Reshaping a minibinder against a 3-oxoacyl-ACP synthase

The starting design was a 74-residue minibinder that laid one strand along the backbone of its target, a 3-oxoacyl-ACP synthase sequence from a Cryomorphaceae bacterium, possibly a single domain. All structures and effects on binding described here were computed by a prediction model, not measured in a laboratory.

Target: MEGFKKEVVQLLQNTIDMRRGELEAEVQQLKEALLSDTKSTAGDKYETGRAMTHLELEKLSGRLNQIIQQQQTLKRIDFSSPSVNIRMGSLVKTNKGYYLIAIAFGSLSIMDKDCFVLSPASPLGNLLLGKQSGNQLQLNNETIQIEDTY

Starting binder: SNNPFKNAFMLMKRGPPVDFDVDGNVLWAMVSKDKYIITYKGKELEFDSEEEFKEKLKELLEDYYPDFEILIKI

Co-folded model of the target and the binder:
Amino acid sequence: MEGFKKEVVQLLQNTIDMRRGELEAEVQQLKEALLSDTKSTAGDKYETGRAMTHLELEKLSGRLNQIIQQQQTLKRIDFSSPSVNIRMGSLVKTNKGYYLIAIAFGSLSIMDKDCFVLSPASPLGNLLLGKQSGNQLQLNNETIQIEDTY
Amino acid sequence: SNNPFKNAFMLMKRGPPVDFDVDGNVLWAMVSKDKYIITYKGKELEFDSEEEFKEKLKELLEDYYPDFEILIKI
């Protein structure tokens, strides 16, 4: 389990780091495109092209802000120290699979195991906080049995 | 190894919801019996069609998770 948890956390961190770098490069390319344009061109086509470039830049900047916040959140989490009570950074084994309490980032499949990455702000993440091995909870008419924490 | 689920998400029938951070809000998606459910910003959307569910989920996620695939396991 310690090896599995380390691999999940490493994959998550690497994915976030890579996505941030890609988004930063895309944002920079659009900024350079706007700076290279001149105001000597008149007409609706010029204004429409710049308006669409600004819209794309706003979209990418929003995505970049989110990935930066996700990265900063991951950096603040202690994934290495065990805790009896589920907290930020706990890996939780249940009858429904593995859950990493960190950020809301879908699911991962590694070492023949599935791991769901949850924020404590999500319904299941919130219900898991403060629970411990042997506890159970109900979500969507399903019983989730907490089998172990790491 | 090369994991094709690097940006892929698994949704299981009778499994847990899968959570995403979308523009600072938690989106969660699940498959329950014959229903496909998306909850986002306090609103719940239900679908009877896997195709419509995947289309809507892609629409909501593509700006923040552009290289994903949705896999539904029985």

On the binder's second strand, Asp19 and Asp21 made backbone hydrogen bonds with the target's Ala104, Phe105 and Gly106. Binder Pro16 and Pro17 rested against hydrophobic target side chains, while the binder loop from Asp63 to Pro66 met the target's helices. Each step made swaps in the best design so far, called the template.

The first step changed binder aspartate 67 to isoleucine and was predicted to weaken binding. This loop aspartate had only grazed target Arg19, and isoleucine found no lasting partner. The binder shifted, and its first strand lost contacts with target Gly106 and Ser107. Removing a negative charge near arginine may have mattered.

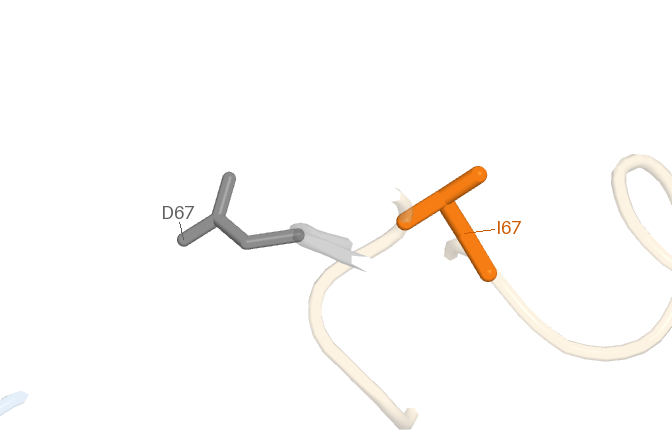
Aspartate 67 (gray) to isoleucine (orange), with the old binder laid onto the new pose and no target residues, blue elsewhere, close enough to draw. Here and below, any dashes link polar atoms that lie close in one sampled model; the discussion ignores those that don't recur across predictions.

Swapping tryptophan 28 to serine, on the third strand, brought a large predicted gain and became the template. Both side chains touched target Pro123, but the binder settled differently: its Asn2 and Pro4 reached the target, while its Phe9, Met10 and Phe20 gave up contacts. The bulky ring may have obstructed a better fit.

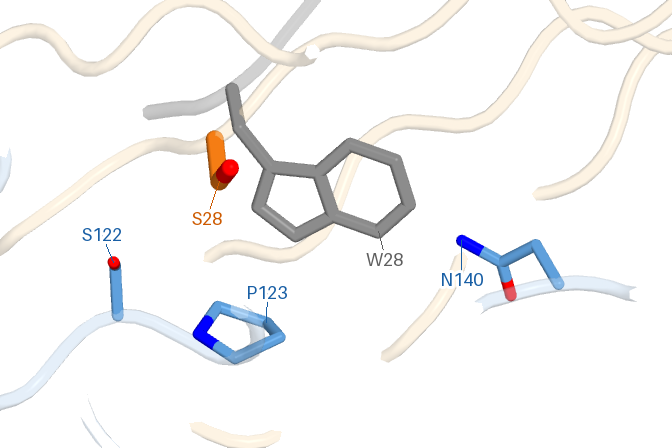
Tryptophan 28 to serine, beside target Ser122, Pro123 and Asn140.

Serine 32 to aspartate, together with tyrosine 64 to arginine, was strongly disfavored by the calculation. The loop serine had hydrogen bonded to target Asn140 and Glu142; aspartate bonded to target Asn141 instead and put a negative charge near Glu142. Arginine kept the tyrosine's partners, target Arg63 and Gln66, and added Gly62. Either swap could have introduced charge repulsion.

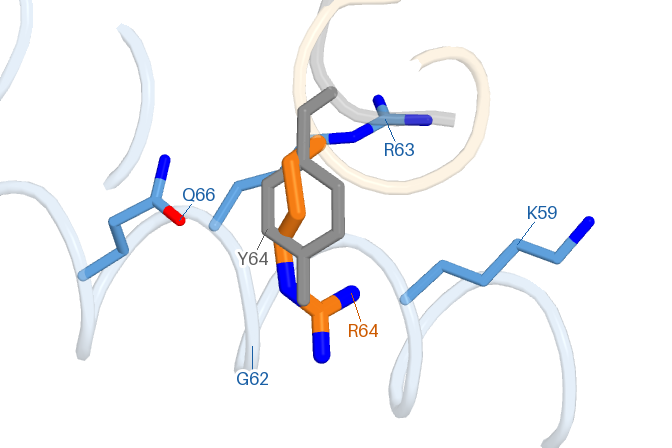
Tyrosine 64 to arginine, with target Lys59, Gly62, Arg63 and Gln66.

Changing proline 4 to lysine gave a predicted loss. Proline had leaned on target Phe105 and made a backbone hydrogen bond with target Ser107. Lysine kept neither, suggesting that a compact, rigid residue held this loop better than a flexible, charged one.

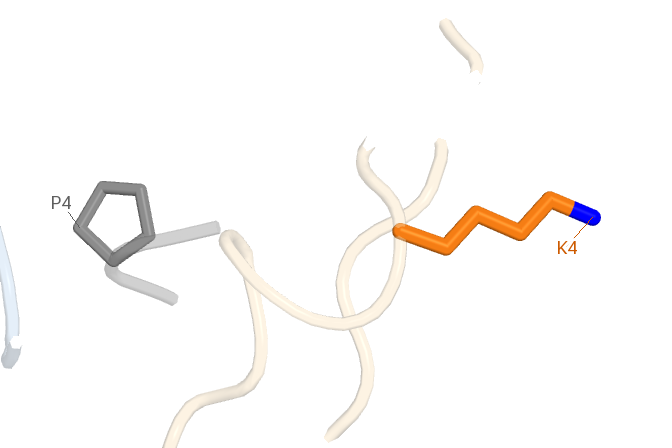
Proline 4 to lysine, with the old binder laid onto the new pose.

Aspartate 48 to serine was predicted to be neutral and was not kept. Neither residue had a steady hold on the target from this loop.

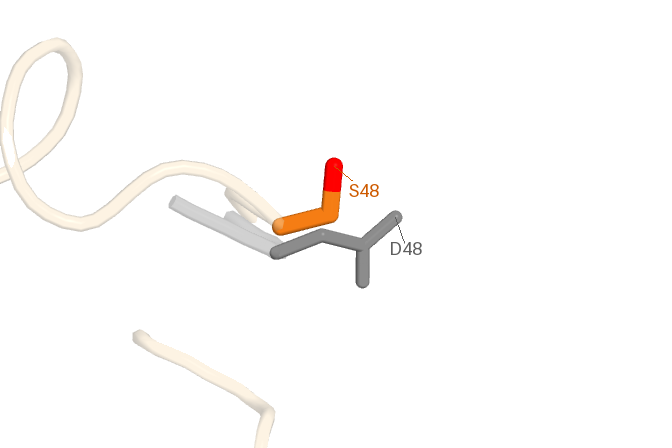
Aspartate 48 to serine, with no target residue near enough to draw.

The next swap, asparagine 2 to glutamine, left predicted binding about the same, so the template stood. Both amides hydrogen bonded to the backbone of target Ser109, although the longer one rested against Ser109 instead of target Leu11. Preserving that bond may explain the tolerance.

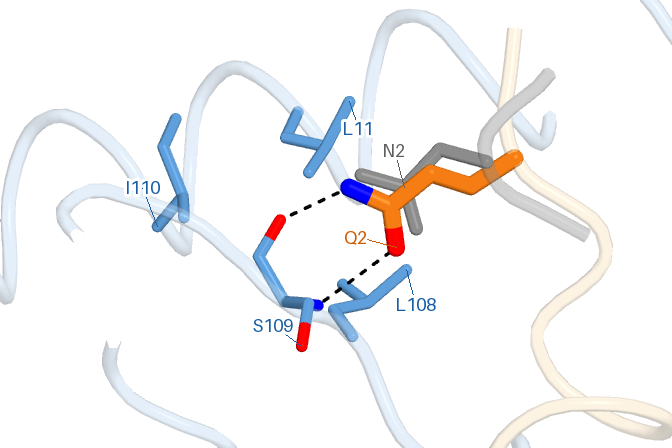
Asparagine 2 to glutamine, near target Leu11, Leu108, Ser109 and Ile110.

Binder aspartate 19 to lysine was predicted to weaken binding severely. Aspartate had nestled against target Ala104 and Leu118, hydrogen bonding to Ser122 and the backbones of Gly106 and Ser119. With lysine, the binder could not be placed reliably. A short carboxylate can accept hydrogen bonds from a serine-rich loop, a job that a long, positive side chain probably could not take over.

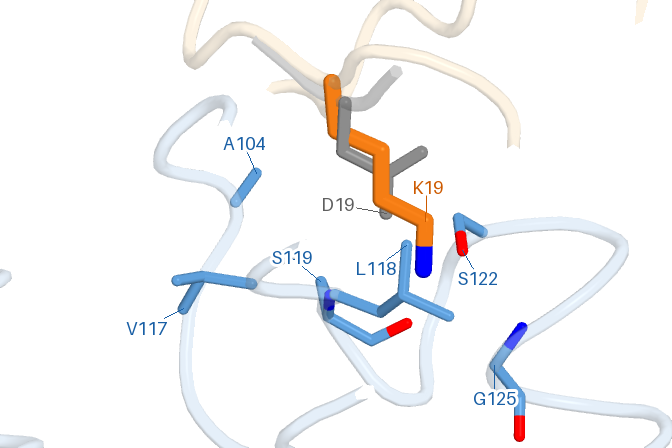
Aspartate 19 to lysine, laid onto the earlier pose beside target Ala104, Leu118, Ser119 and Ser122.

On the binder's first strand, leucine 11 to methionine was predicted to be deleterious. Leucine's contact with target Phe116 disappeared, and binder Pro4 and Phe5 slipped off target Phe105. Methionine is also hydrophobic, so the difference may lie in leucine's branched shape.

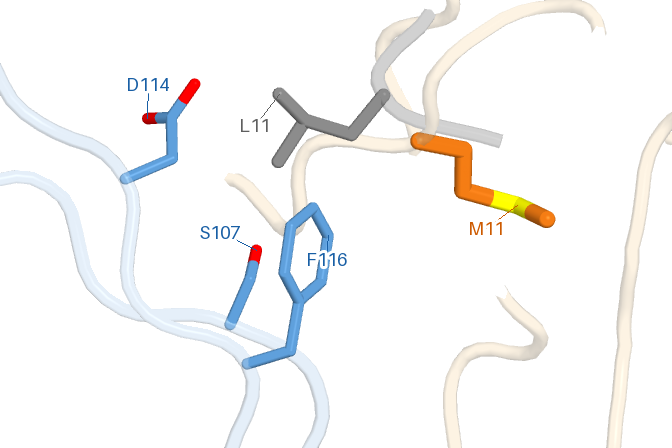
Leucine 11 to methionine, with target Ser107, Asp114 and Phe116.

Pairing phenylalanine 20 to methionine with isoleucine 37 to alanine made little predicted difference, and neither was retained. Binder position 20 only skimmed the target either way, while the shorter side chain at 37 loosened contact with target Asn140. New contacts from binder Arg14 may have offset losses near the binder's amino terminus.

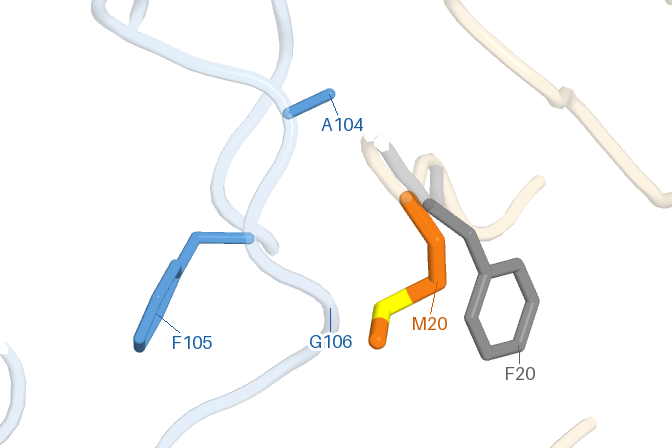
Phenylalanine 20 to methionine, alongside target Ala104, Phe105 and Gly106.

Phenylalanine 5 to isoleucine, combined with leucine 11 to methionine, was disfavored by the calculation. The ring had lain against target Phe105 and Gly106, and isoleucine held neither. Methionine did reach target Asp114 and Phe116 this time, but since it had given a predicted loss alone, the missing ring cannot be singled out.

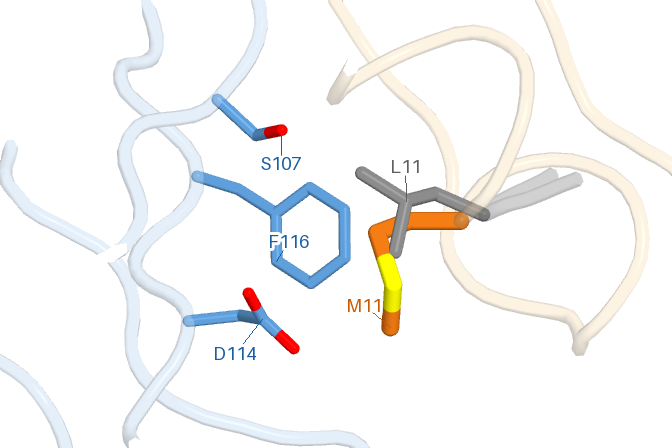
Leucine 11 to methionine in the paired swap, near target Ser107, Asp114 and Phe116.

Leucine 11 to phenylalanine with proline 17 to leucine produced a large predicted loss. The new phenylalanine lost touch with target Phe116, whereas binder position 17 still met target Leu124. An ill-fitting ring, a loop loosened without its proline, or both could have been responsible.

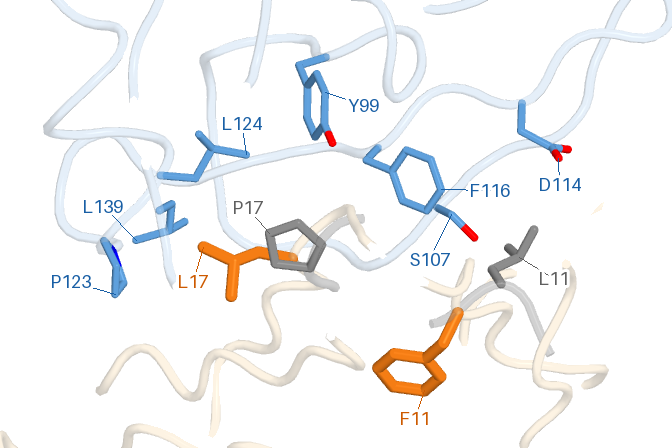
Proline 17 to leucine and leucine 11 to phenylalanine, with target residues including Tyr99, Phe116 and Leu124.

Valine 18 to leucine and glutamate 62 to lysine were together predicted to strengthen binding, and both entered the template. On the second strand, leucine kept valine's partners, target Gly106 and Phe116, perhaps filling that space more fully. Position 62, in the binder's helix, merely brushed target Arg63 before and after. Binder Arg14 traded a salt bridge with target Asp114 for contacts with Lys96 and Glu142, and binder Leu11 left Phe116. Neither swap was tested alone.

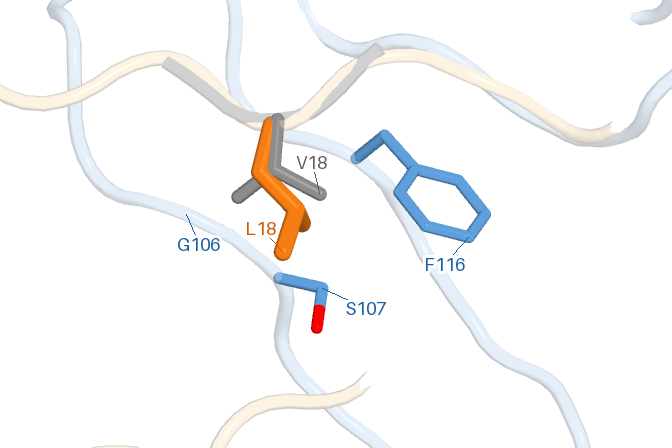
Valine 18 to leucine, beside target Gly106, Ser107 and Phe116.

Aspartate 48 to serine, repeated on this template, was predicted to weaken binding. Again neither residue steadily engaged the target. Binder Arg14 drifted back to target Asp114, but the contacts do not explain how the swap would cause that.

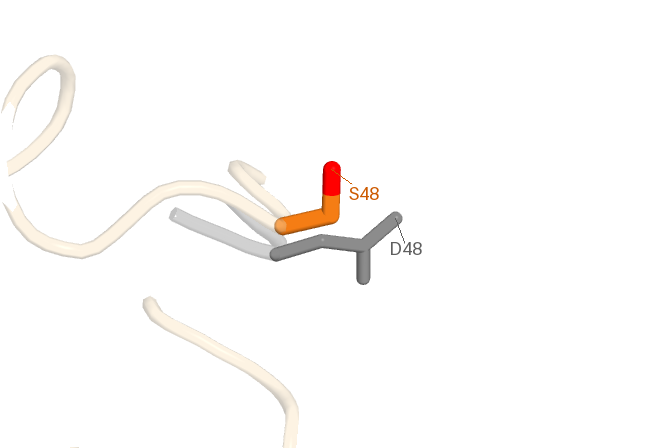
Aspartate 48 to serine on the updated template, with no target residue in drawing range.

Leucine 71 to asparagine, on the sixth strand, was predicted to be beneficial and was carried forward. Neither side chain made lasting contact with the target, and elsewhere binder Phe5 simply lost touch with target Phe105. The contacts leave this gain unexplained.

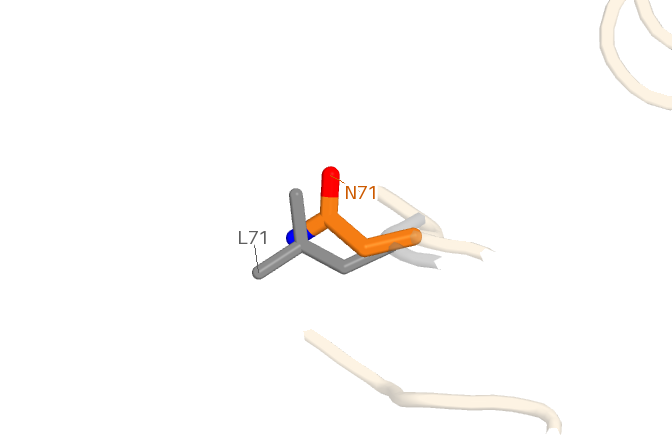
Leucine 71 to asparagine, with no target residue close enough to show.

Binder aspartate 19 to glutamine was heavily disfavored by the calculation. The aspartate's hydrogen bonds with target Phe105, Gly106, Ser119 and Ser122 gave way to a complex with no dependable arrangement. Since a neutral amide fared like lysine, the site appeared to need aspartate's charge, its short reach, or both.

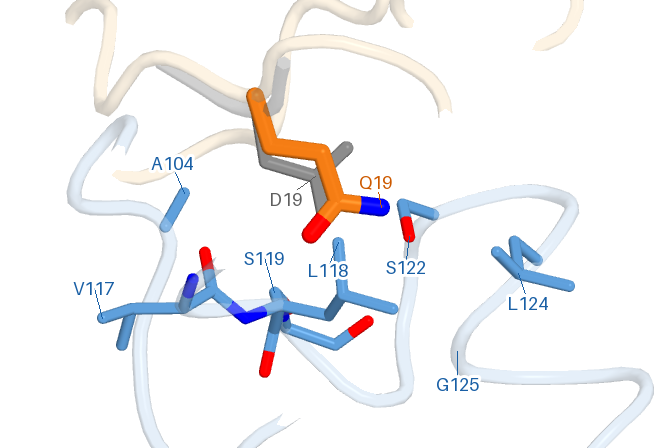
Aspartate 19 to glutamine, laid onto the earlier pose near target Ala104, Leu118, Ser119 and Ser122.

Changing alanine 29 to proline led to a steep predicted loss. Neither residue held the target directly, yet binder Asp21 lost target Gln70 and binder Val26 lost target Ser119. Proline lacks the backbone hydrogen used in strand pairing, so it may have distorted the sheet supporting those residues.

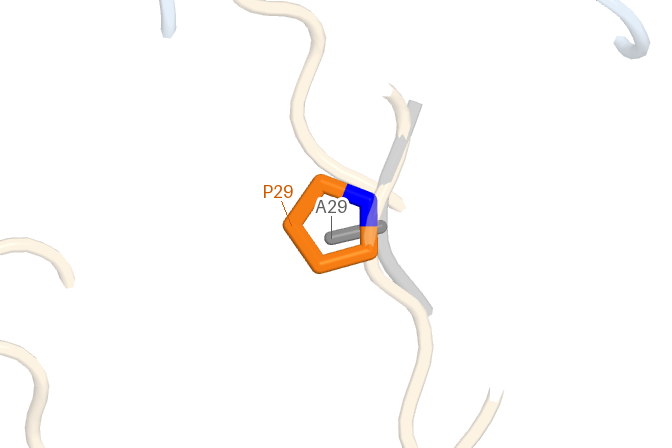
Alanine 29 to proline, with no target residue near enough to appear.

On the fourth strand, isoleucine 37 to asparagine was predicted to be deleterious. Both touched target Asn140, but binder Pro16 left target Lys96 and binder Asp21 lost its hydrogen bond to target Gln70. Alanine had been tolerated here in a pair on an earlier template, so polarity may have mattered more than size.

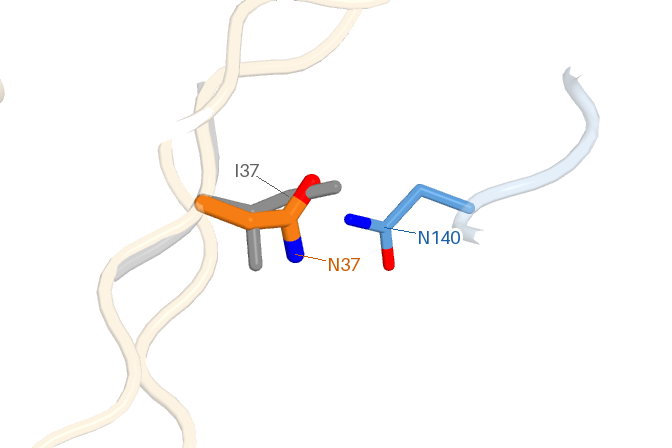
Isoleucine 37 to asparagine, next to target Asn140.

Arginine 14 to leucine plus proline 16 to lysine was predicted to weaken binding greatly. Leucine gave up arginine's salt bridge with target Glu142 and its backbone hydrogen bond to target Lys96. Of proline's partners, target Lys96, Tyr99 and Phe116, lysine kept only Phe116, and the binder shifted. The loop apparently lost two anchors, though their shares cannot be separated.

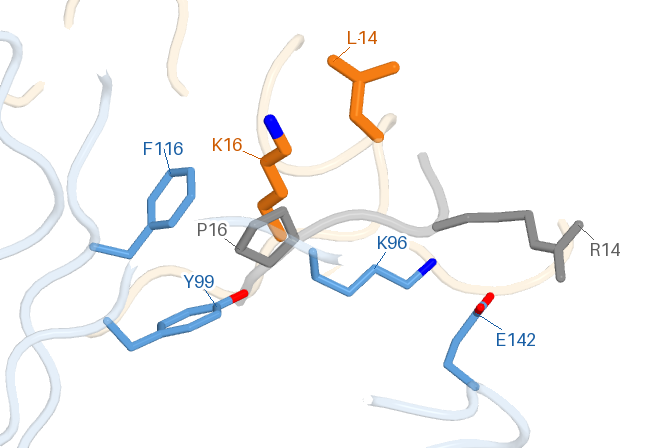
Proline 16 to lysine and arginine 14 to leucine, with target Lys96, Tyr99, Phe116 and Glu142.

The best design therefore carried tryptophan 28 to serine, valine 18 to leucine, glutamate 62 to lysine and leucine 71 to asparagine. It showed a large predicted gain over the start, with a confidently modelled interface.

Best binder: SNNPFKNAFMLMKRGPPLDFDVDGNVLSAMVSKDKYIITYKGKELEFDSEEEFKEKLKELLKDYYPDFEINIKI

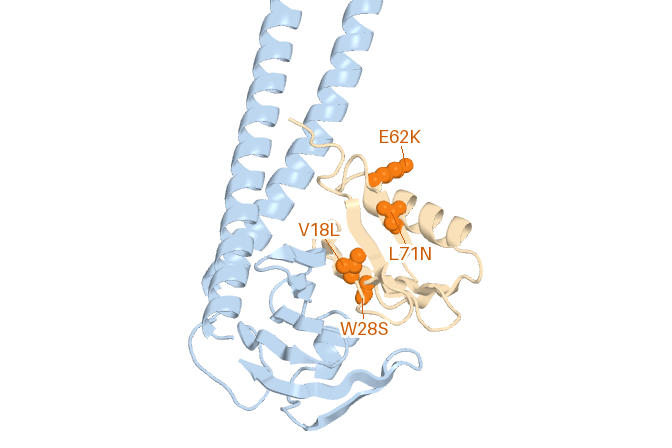
The whole final complex, with the target pale blue, the binder pale orange and the changed side chains as orange spheres.

Against this target, the predictions favored a binder strand paired with target Phe105 and Gly106, with aspartate at binder position 19 hydrogen bonding to target Ser119 and Ser122. They preferred a small serine to tryptophan at position 28, opposite target Pro123. Hydrophobic binder residues Pro16, Pro17 and Leu18 covered target Tyr99, Phe116 and Leu124, while binder Arg14 paired with target Glu142 and binder Tyr64 lay against the target helix, though these positions were only varied in paired swaps.

The calculations disfavored lysine or glutamine at binder position 19, proline within the third strand, lysine at 4, methionine at 11 and asparagine at 37. More tentatively, they argued against adding like charges beside target Glu142 and Arg63. Binder positions 48 and 71 also moved the predictions without steady target contacts, so swaps away from the interface could not be assumed neutral.